Mutations in a nanobody modelled against a Candida tenuis Sm domain

The target is an Sm domain-containing protein from Candida tenuis.

Target sequence: MAEVATNPSVDVTGKQEEVTISTVLPLEIIDKSIGKVVTVLLTTDKEFTGKLVGFDDFVNVVLEDVTETDSEGNTDGPVKIMLLNGGQIAMISSTED

Starting nanobody, numbered sequentially along the chain: QVQLVESGGGLVQPGGSLRLSCAASGFTFIDYIMNWYRQVPGQGLEWVTSILATGLGYYADSVKGRFTVSRDNPKSTVSLQMNSLKPEDTGVYYCMANNQNSVSDRHWGQGTQVTVSS

Co-folded model of the target and the binder:
Amino acid sequence: MAEVATNPSVDVTGKQEEVTISTVLPLEIIDKSIGKVVTVLLTTDKEFTGKLVGFDDFVNVVLEDVTETDSEGNTDGPVKIMLLNGGQIAMISSTED
Amino acid sequence: QVQLVESGGGLVQPGGSLRLSCAASGFTFIDYIMNWYRQVPGQGLEWVTSILATGLGYYADSVKGRFTVSRDNPKSTVSLQMNSLKPEDTGVYYCMANNQNSVSDRHWGQGTQVTVSS
């Protein structure tokens, strides 16, 4: 549960063990998720599920075919294109390999 | 208080061009993704294009290379340049604004008719 989805341009130097405490999501891992369905949890407890289309160095992400789920389990959408601000992202997880 | 007002629709021959415009008010324009959807007769609502506040656009495959979306953030307007129009592009074109980080915060315009016919 201690996944850190965003930091502006943060590099974790060196070894995987330093990263395993989940302080940074490496951009390469996010890049490998391009084209896959992901779930993005915001710090507001909203979740967004859609296909990852792109992202920037600040981990602002663009999703396609996006459904929002609120903290009570209510869903809304879909909308075709959604931008999620990296500063509000708590977690990004993939439902696909 | 939120308003989205589309304009620029009309009748055009196949192969022709139109430029649609959408004027937005009542919200902070740069916080919203701007979108064009269309209602084609006998079909459901179809996504056409979206544009981020940065100006980066996304397009449905059926319109790539023919349509160009743009926005003027200081004027709170989004435009759709439609070239090489086909009869299949006929429909009511709607402007839609959805907030960053929220699907439920979205607003629709009333639409403008585009008719592509000889």
């Amino acid at each position: 549960m201690a996944e850190v989805a965003t930091n502006p341009s943060v590099d974790v130097t060196g070894k995987q063990e330093e990263v395993t405490i989940s302080t940074v999501l490496p951009l390469e891992i996010i890049d490998k998720s391009i084209g896959k369905v992901v779930t993005v949890l915001l710090t507001t407890d909203k979740e967004f599920t859609g296909k990852l289309v792109g992202f920037d160095d600040f981990v602002n992400v663009v999703l396609e075919d996006v459904t929002e789920t609120d903290s009570e389990g209510n869903t809304d959408g879909p909308v075709k294109i959604m931008l999620l601000n990296g500063g509000q992202i708590a977690m990004i997880s993939s439902t696909e390999d | 208080q939120v308003q989205l007002v589309e304009s620029g629709g009309g009748l055009v021959q196949p192969g022709g061009s139109l430029r649609l415009s959408c004027a937005a008010s009542g919200f902070t324009f740069i916080d919203y993704i701007m979108n064009w959807y269309r209602q084609v007769p006998g079909q459901g609502l179809e996504w056409v294009t979206s544009i981020l506040a940065t100006g980066l656009g996304y397009y449905a495959d059926s319109v790539k290379g023919r349509f160009t979306v743009s926005r003027d953030n200081p004027k709170s307007t989004v435009s759709l340049q439609m070239n090489s129009l086909k009869p299949e592009d006929t429909g009511v074109y709607y402007c839609m604004a959805n907030n960053q980080n929220s699907v439920s915060d979205r607003h629709w315009g009333q639409g403008t008719q585009v008719t592509v016919s000889s």

All structures here are computed rather than measured, and so is each effect, which comes from comparing one predicted interface with another.

The first mutation, V103N in the binder's CDR3, is predicted to destabilize the complex relative to the starting design. Val103 rests against the target's Phe48, Glu68, Asp76, Val79 and Met82, and its backbone forms a hydrogen bond with Glu68. Asparagine keeps that bond and adds others to the backbone of the target's Val66 and Asp76, but gives up Phe48 and Met82. The new polar contacts apparently do not repay the lost hydrophobic ones. The starting design remains the incumbent, the best so far and the parent of the next mutant.

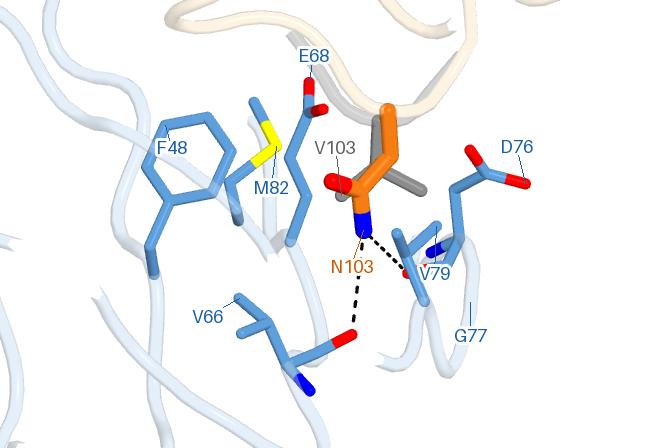
V103N, with the old side chain in gray, the new one in orange and target residues, including Phe48, Glu68 and Met82, in blue. Here and below, any dashes link polar atoms that lie close in one sampled model; the discussion ignores those that don't recur across predictions.

L52I, in CDR2, is predicted to be tolerated. Leu52 only grazes the target's Val62 and Ile81, whereas isoleucine lies against Leu83. Exchanging one light hydrophobic contact for another seems to matter little, and leucine stays.

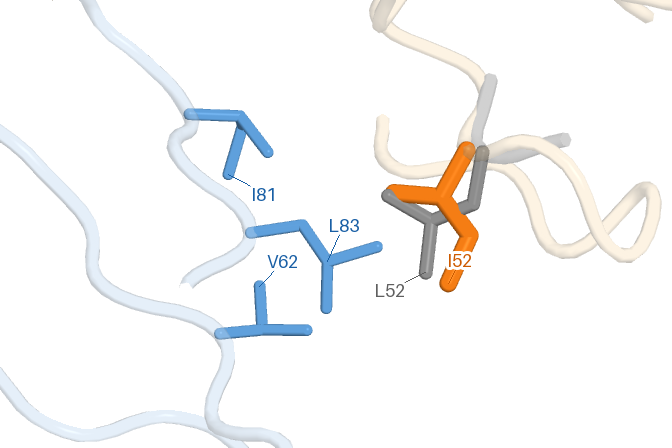
L52I beside the target's Val62, Ile81 and Leu83.

With Q100V, in CDR3, predicted binding is stronger. Glutamine and valine both contact the target's Leu83, so the partner is unchanged. The likely difference is that valine offers this leucine a compact, wholly nonpolar surface, with less flexibility to lose and no amide to shield from water. The mutant becomes the incumbent.

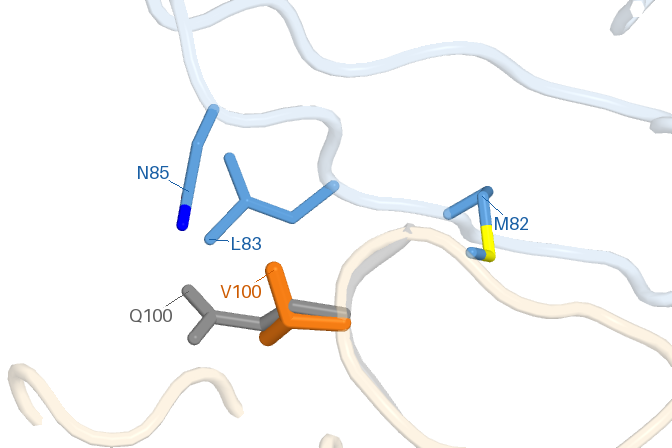
Q100V with the target's Met82, Leu83 and Asn85.

N98V, in the same loop, is predicted to stabilize the complex. Asn98 forms a hydrogen bond to the backbone of the target's Ile81 in the starting model, but in the incumbent it merely brushes Val79, Ile81 and Met82. Valine settles against Met82. An underused polar group among hydrophobic neighbours thus gives way to a side chain that matches them, which plausibly accounts for the gain. Val98 is carried forward with Val100.

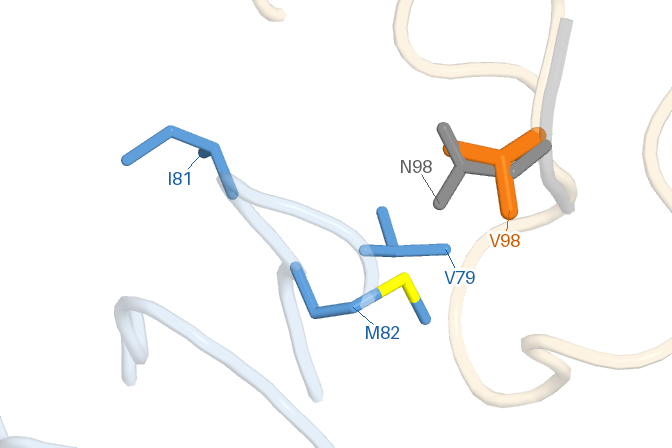
N98V near the target's Val79, Ile81 and Met82.

The CDR3 mutant S102W is predicted to bind far more weakly. Ser102 forms a hydrogen bond with the target's Lys46, and tryptophan replaces this with simple contact against the same residue. Losing the bond may contribute, as may the difficulty of fitting a large ring into the loop, though the contacts alone do not explain so large an effect. Serine is retained.

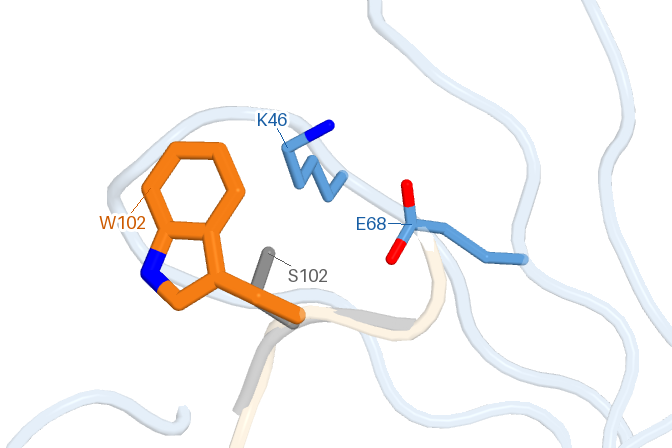
S102W near the target's Lys46 and Glu68, with the old binder laid onto the new pose.

Predicted binding is weaker with V100S. Serine still touches the target's Leu83, but it is smaller than valine and presents a hydroxyl to a hydrocarbon surface. As with glutamine, a polar side chain seems a poorer partner for this leucine, and the incumbent keeps Val100.

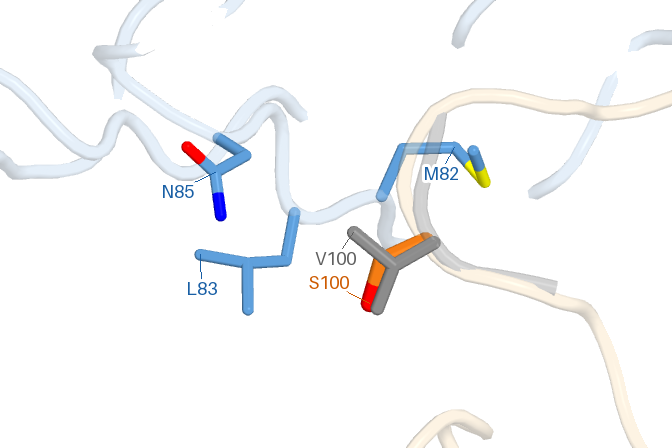
V100S alongside the target's Met82, Leu83 and Asn85.

N101R, also in CDR3, is predicted to be severely damaging. Asn101 lies against the target's Leu42, Leu84 and Asn85, pairs backbone to backbone with Leu83, and forms hydrogen bonds to Gln88 and the backbone of Asn85. Arginine loses this whole network and only skims Lys46, Phe48 and Gln88. The binder's Trp47 and Val100 also lose their respective contacts with Ile81 and Leu83, although Val98 picks up Val79. The long, charged side chain probably cannot fit where asparagine does and unseats the loop. The incumbent stands.

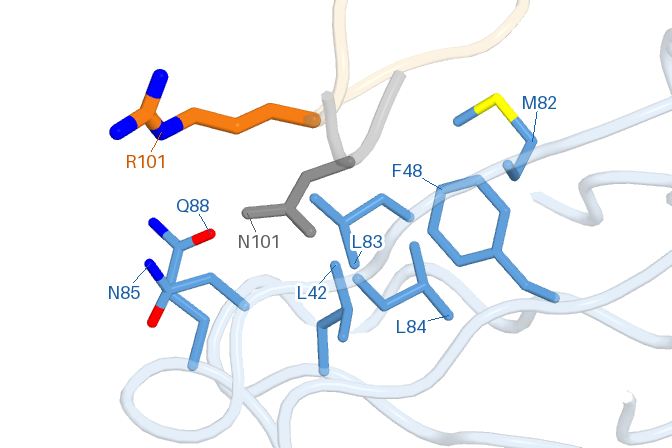
N101R amid the target's Leu42, Leu83, Leu84, Asn85 and Gln88.

S102I is predicted to destabilize the complex. The serine's hydrogen bond to the target's Lys46 disappears, and isoleucine makes only glancing contact with Lys46, Phe48, Glu68 and Met82. Together with the tryptophan mutant, this suggests that a small polar residue suits the position better than a bulkier hydrophobic one. Ser102 stays.

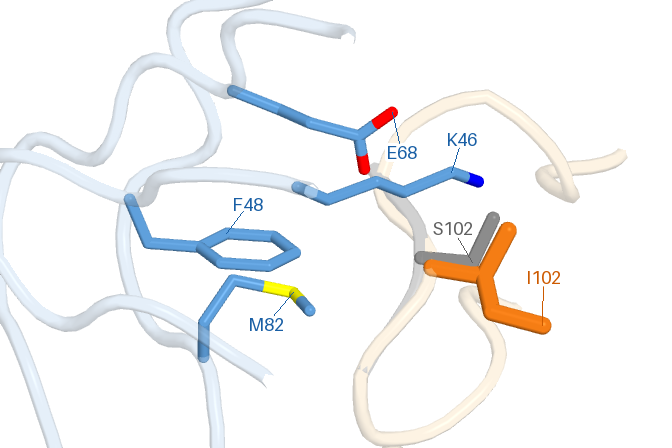
S102I with the target's Lys46, Phe48, Glu68 and Met82.

The N101Y mutant is predicted to bind much more weakly. Tyrosine reaches the target's Gln88 but keeps none of the asparagine's hydrogen bonds, including the backbone pairing with Leu83. Once more the binder's Trp47 parts from Ile81 and its Val100 from Leu83. A neutral ring causes much the same disruption as arginine, which points to size and shape more than charge. Asparagine is kept.

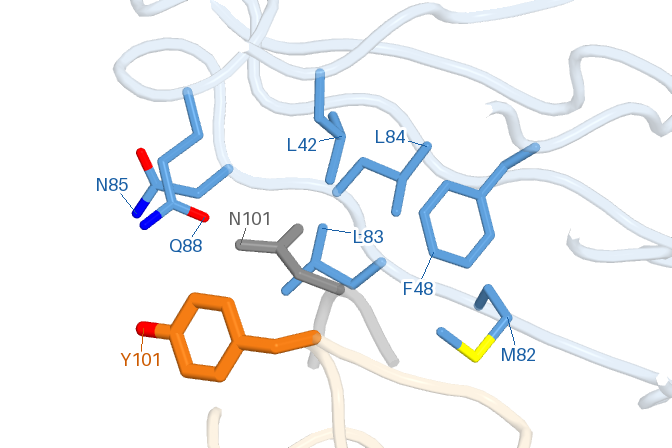
N101Y among the target's Leu42, Leu83, Asn85 and Gln88.

I33V, in CDR1, leaves predicted binding essentially unchanged. Ile33 sits against the target's Met82 and Leu83, while the shorter valine makes only faint contact with Ile81 and Leu83. The binder's Val100 meanwhile gains a contact with Asn85. Either this offsets the loss or the extra carbon of isoleucine contributes little, and the incumbent is not replaced.

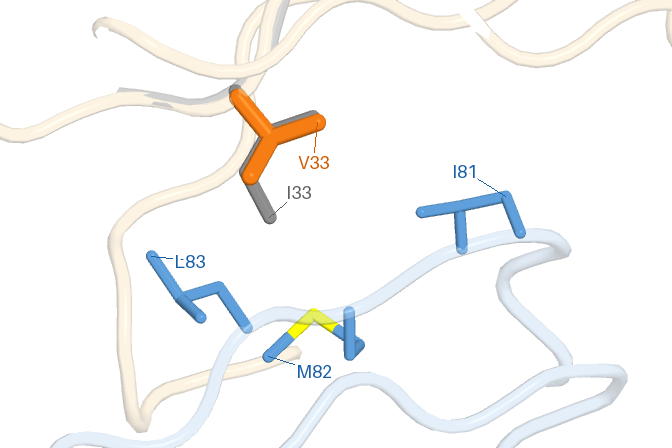
I33V next to the target's Ile81, Met82 and Leu83.

For V100Y, predicted binding is weaker. Tyrosine contacts the target's Leu83, as every residue tried here does, and its larger surface finds no additional partner. The contacts do not distinguish the variants, but valine's advantage over glutamine, serine and tyrosine suggests a preference for a compact aliphatic side chain. Val100 remains.

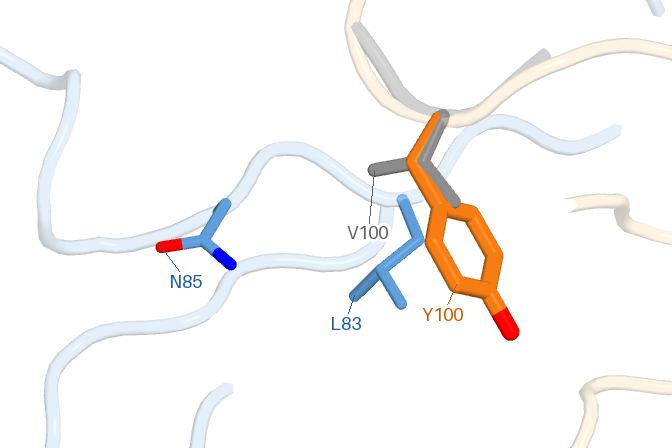
V100Y beside the target's Leu83 and Asn85.

N99L, in CDR3, is predicted to be advantageous. Both asparagine and leucine make only marginal contact with the target's Met82, and the changes occur elsewhere. The backbone of the binder's Ser104 gains a hydrogen bond to Glu68, while Trp47 loses contact with Ile81, Asn101 with Leu84, and Val103 with Met82. These shifts do not clearly explain the improvement, which may arise indirectly from the shape of the loop. The mutant, carrying N98V+N99L+Q100V, becomes the incumbent.

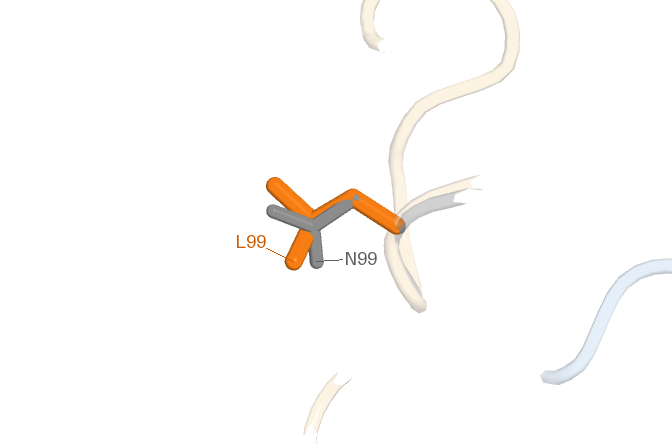
N99L, with no target residue close enough to be drawn.

V103Y is predicted to be damaging. The backbone hydrogen bond to the target's Glu68 survives, but tyrosine lies along Asp76, Gly77 and Val79 and gives up the valine's close fit against Phe48 and Glu68. The binder's Asn101 regains Leu84 and its Ser104 forms a hydrogen bond with Lys46, without making up the difference. Like asparagine, tyrosine loses Phe48, so that contact may be what favors valine, which is retained.

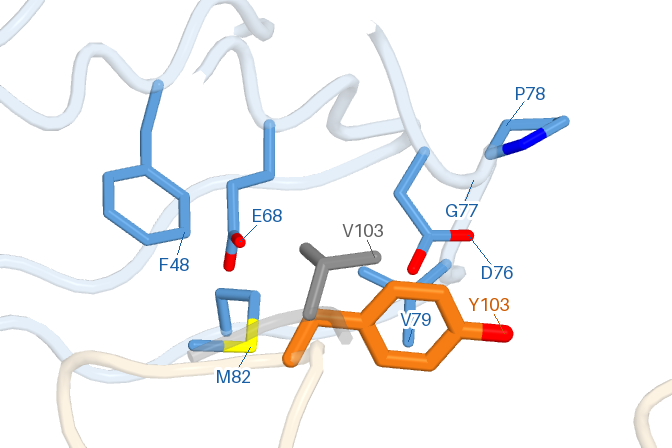
V103Y with the target's Phe48, Glu68, Asp76, Gly77 and Val79.

N101Y, now made in the incumbent containing Leu99, is predicted to destabilize the complex greatly. This time tyrosine contacts the target's Leu42, Leu84, Asn85 and Gln88 and keeps a hydrogen bond to Asn85, while the binder's Ile33 gains Ile81. Missing, however, are the asparagine's hydrogen bonds to the backbone of Leu83 and Asn85. Extensive packing appears to be no substitute for these precisely oriented bonds, and the mutation is discarded.

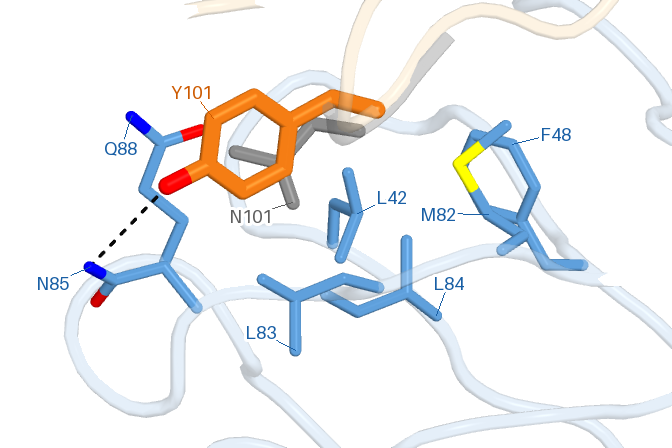
N101Y in the Leu99 background, with the target's Leu42, Leu83, Leu84, Asn85 and Gln88.

Y58M, in CDR2, is predicted to be tolerated. Tyr58 covers the target's Val62 and Ile81. Methionine holds only Ile81, which the binder's framework residue Trp47 now touches again. A flexible hydrophobic chain seems to serve about as well as the ring, but with no clear gain the incumbent keeps tyrosine.

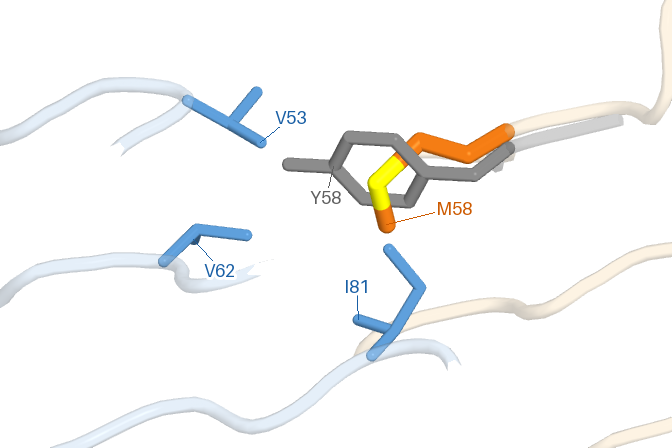
Y58M near the target's Val53, Val62 and Ile81.

The CDR3 mutant S104H is predicted to bind about as tightly as the incumbent. Histidine preserves the backbone hydrogen bond to the target's Glu68 and adds a hydrogen bond to Asp76, while the binder's Val103 gains contact with Val66. The added bond may be worth little because water solvates an acidic side chain just as well. Serine stays.

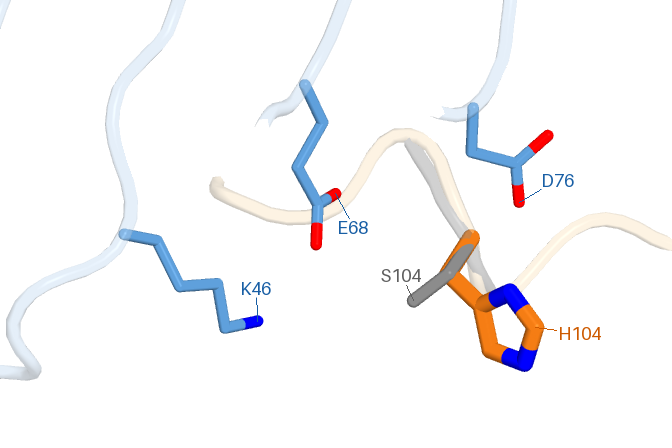
S104H with the target's Lys46, Glu68 and Asp76.

With N101K, predicted binding is far weaker. Lysine maintains the backbone pairing with the target's Leu83, lies against Leu84 and Gln88, and forms a hydrogen bond to Gln88. It loses Leu42 and both hydrogen bonds to Asn85, and the binder's Ser104 loses its bond to Glu68. The Leu83 pairing therefore seems insufficient alone. Every replacement tried here is larger than asparagine and lacks its bond to the Asn85 backbone, so the short amide is probably what fits. Asn101 remains.

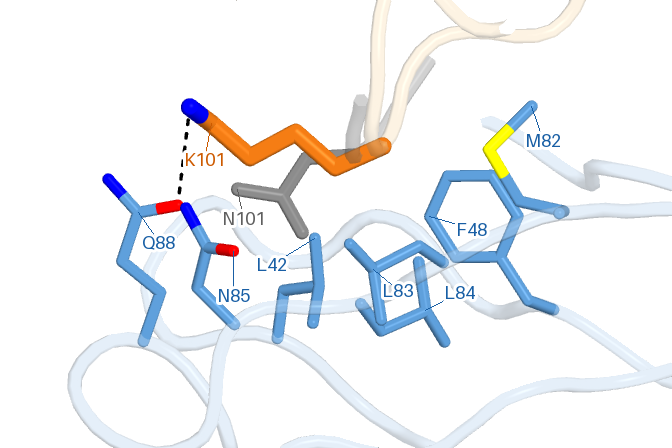
N101K among the target's Leu42, Leu83, Leu84, Asn85 and Gln88.

V103N, repeated in the present incumbent, is predicted to bind more weakly. Asparagine again forms hydrogen bonds to the backbone of the target's Val66 and Asp76 and loses Phe48. In addition, the binder's Asn101 no longer rests against Asn85, and its Ser104 lets go of Glu68. The same outcome in two backgrounds supports a preference for compact nonpolar contact here, and valine is kept.

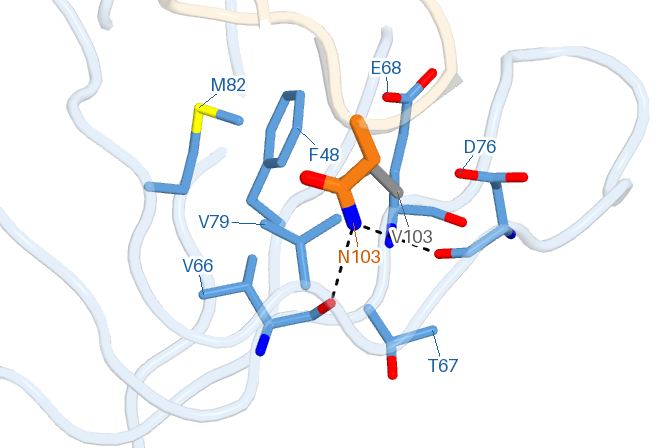
V103N in the triple-mutant background, with the target's Phe48, Val66, Glu68, Asp76 and Val79.

The best design overall is N98V+N99L+Q100V. It is predicted to bind far more tightly than the starting nanobody, and its interface is modelled with confidence.

Final sequence: QVQLVESGGGLVQPGGSLRLSCAASGFTFIDYIMNWYRQVPGQGLEWVTSILATGLGYYADSVKGRFTVSRDNPKSTVSLQMNSLKPEDTGVYYCMAVLVNSVSDRHWGQGTQVTVSS

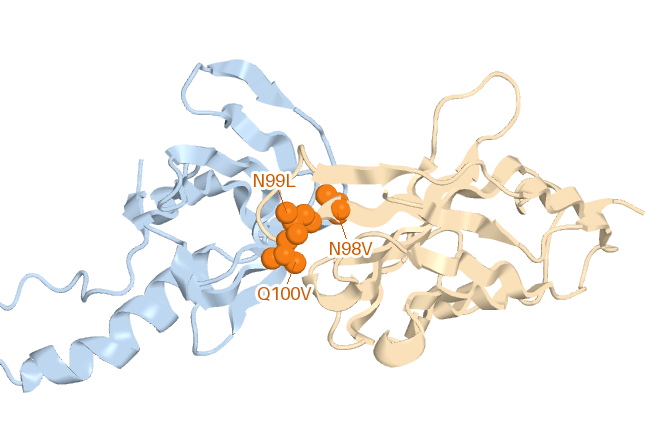
The whole final complex, with the target in pale blue, the binder in pale orange and the side chains that differ from the start as orange spheres.

The predictions favor a binder that covers the target's strand residues Ile81, Met82 and Leu83 with nonpolar side chains and anchors CDR3 to the backbone of Leu83 and Asn85. In the binder, Asn101 supplies that anchor, and the larger arginine, lysine and tyrosine are the clearest things to avoid there. Compact valines are favored at 98 against Met82, at 100 against Leu83 and at 103 against Phe48 and Val79, where the polar or aromatic alternatives tried fare worse. Position 102 prefers a small polar serine near Lys46 to hydrophobic bulk, and leucine is favored at 99 despite scant direct contact.

Binder positions 33, 52 and 58 each accept the hydrophobic substitute tried, and 104 accepts histidine. The binder's Trp47 against Lys80, Ser50 against Ile81 and Arg106 in a salt bridge with Asp76 complete the modelled interface, though their importance is untested. Above all, the predictions disfavor gaining bulk or extra hydrogen bonds at the expense of a snug hydrophobic fit or the backbone anchor.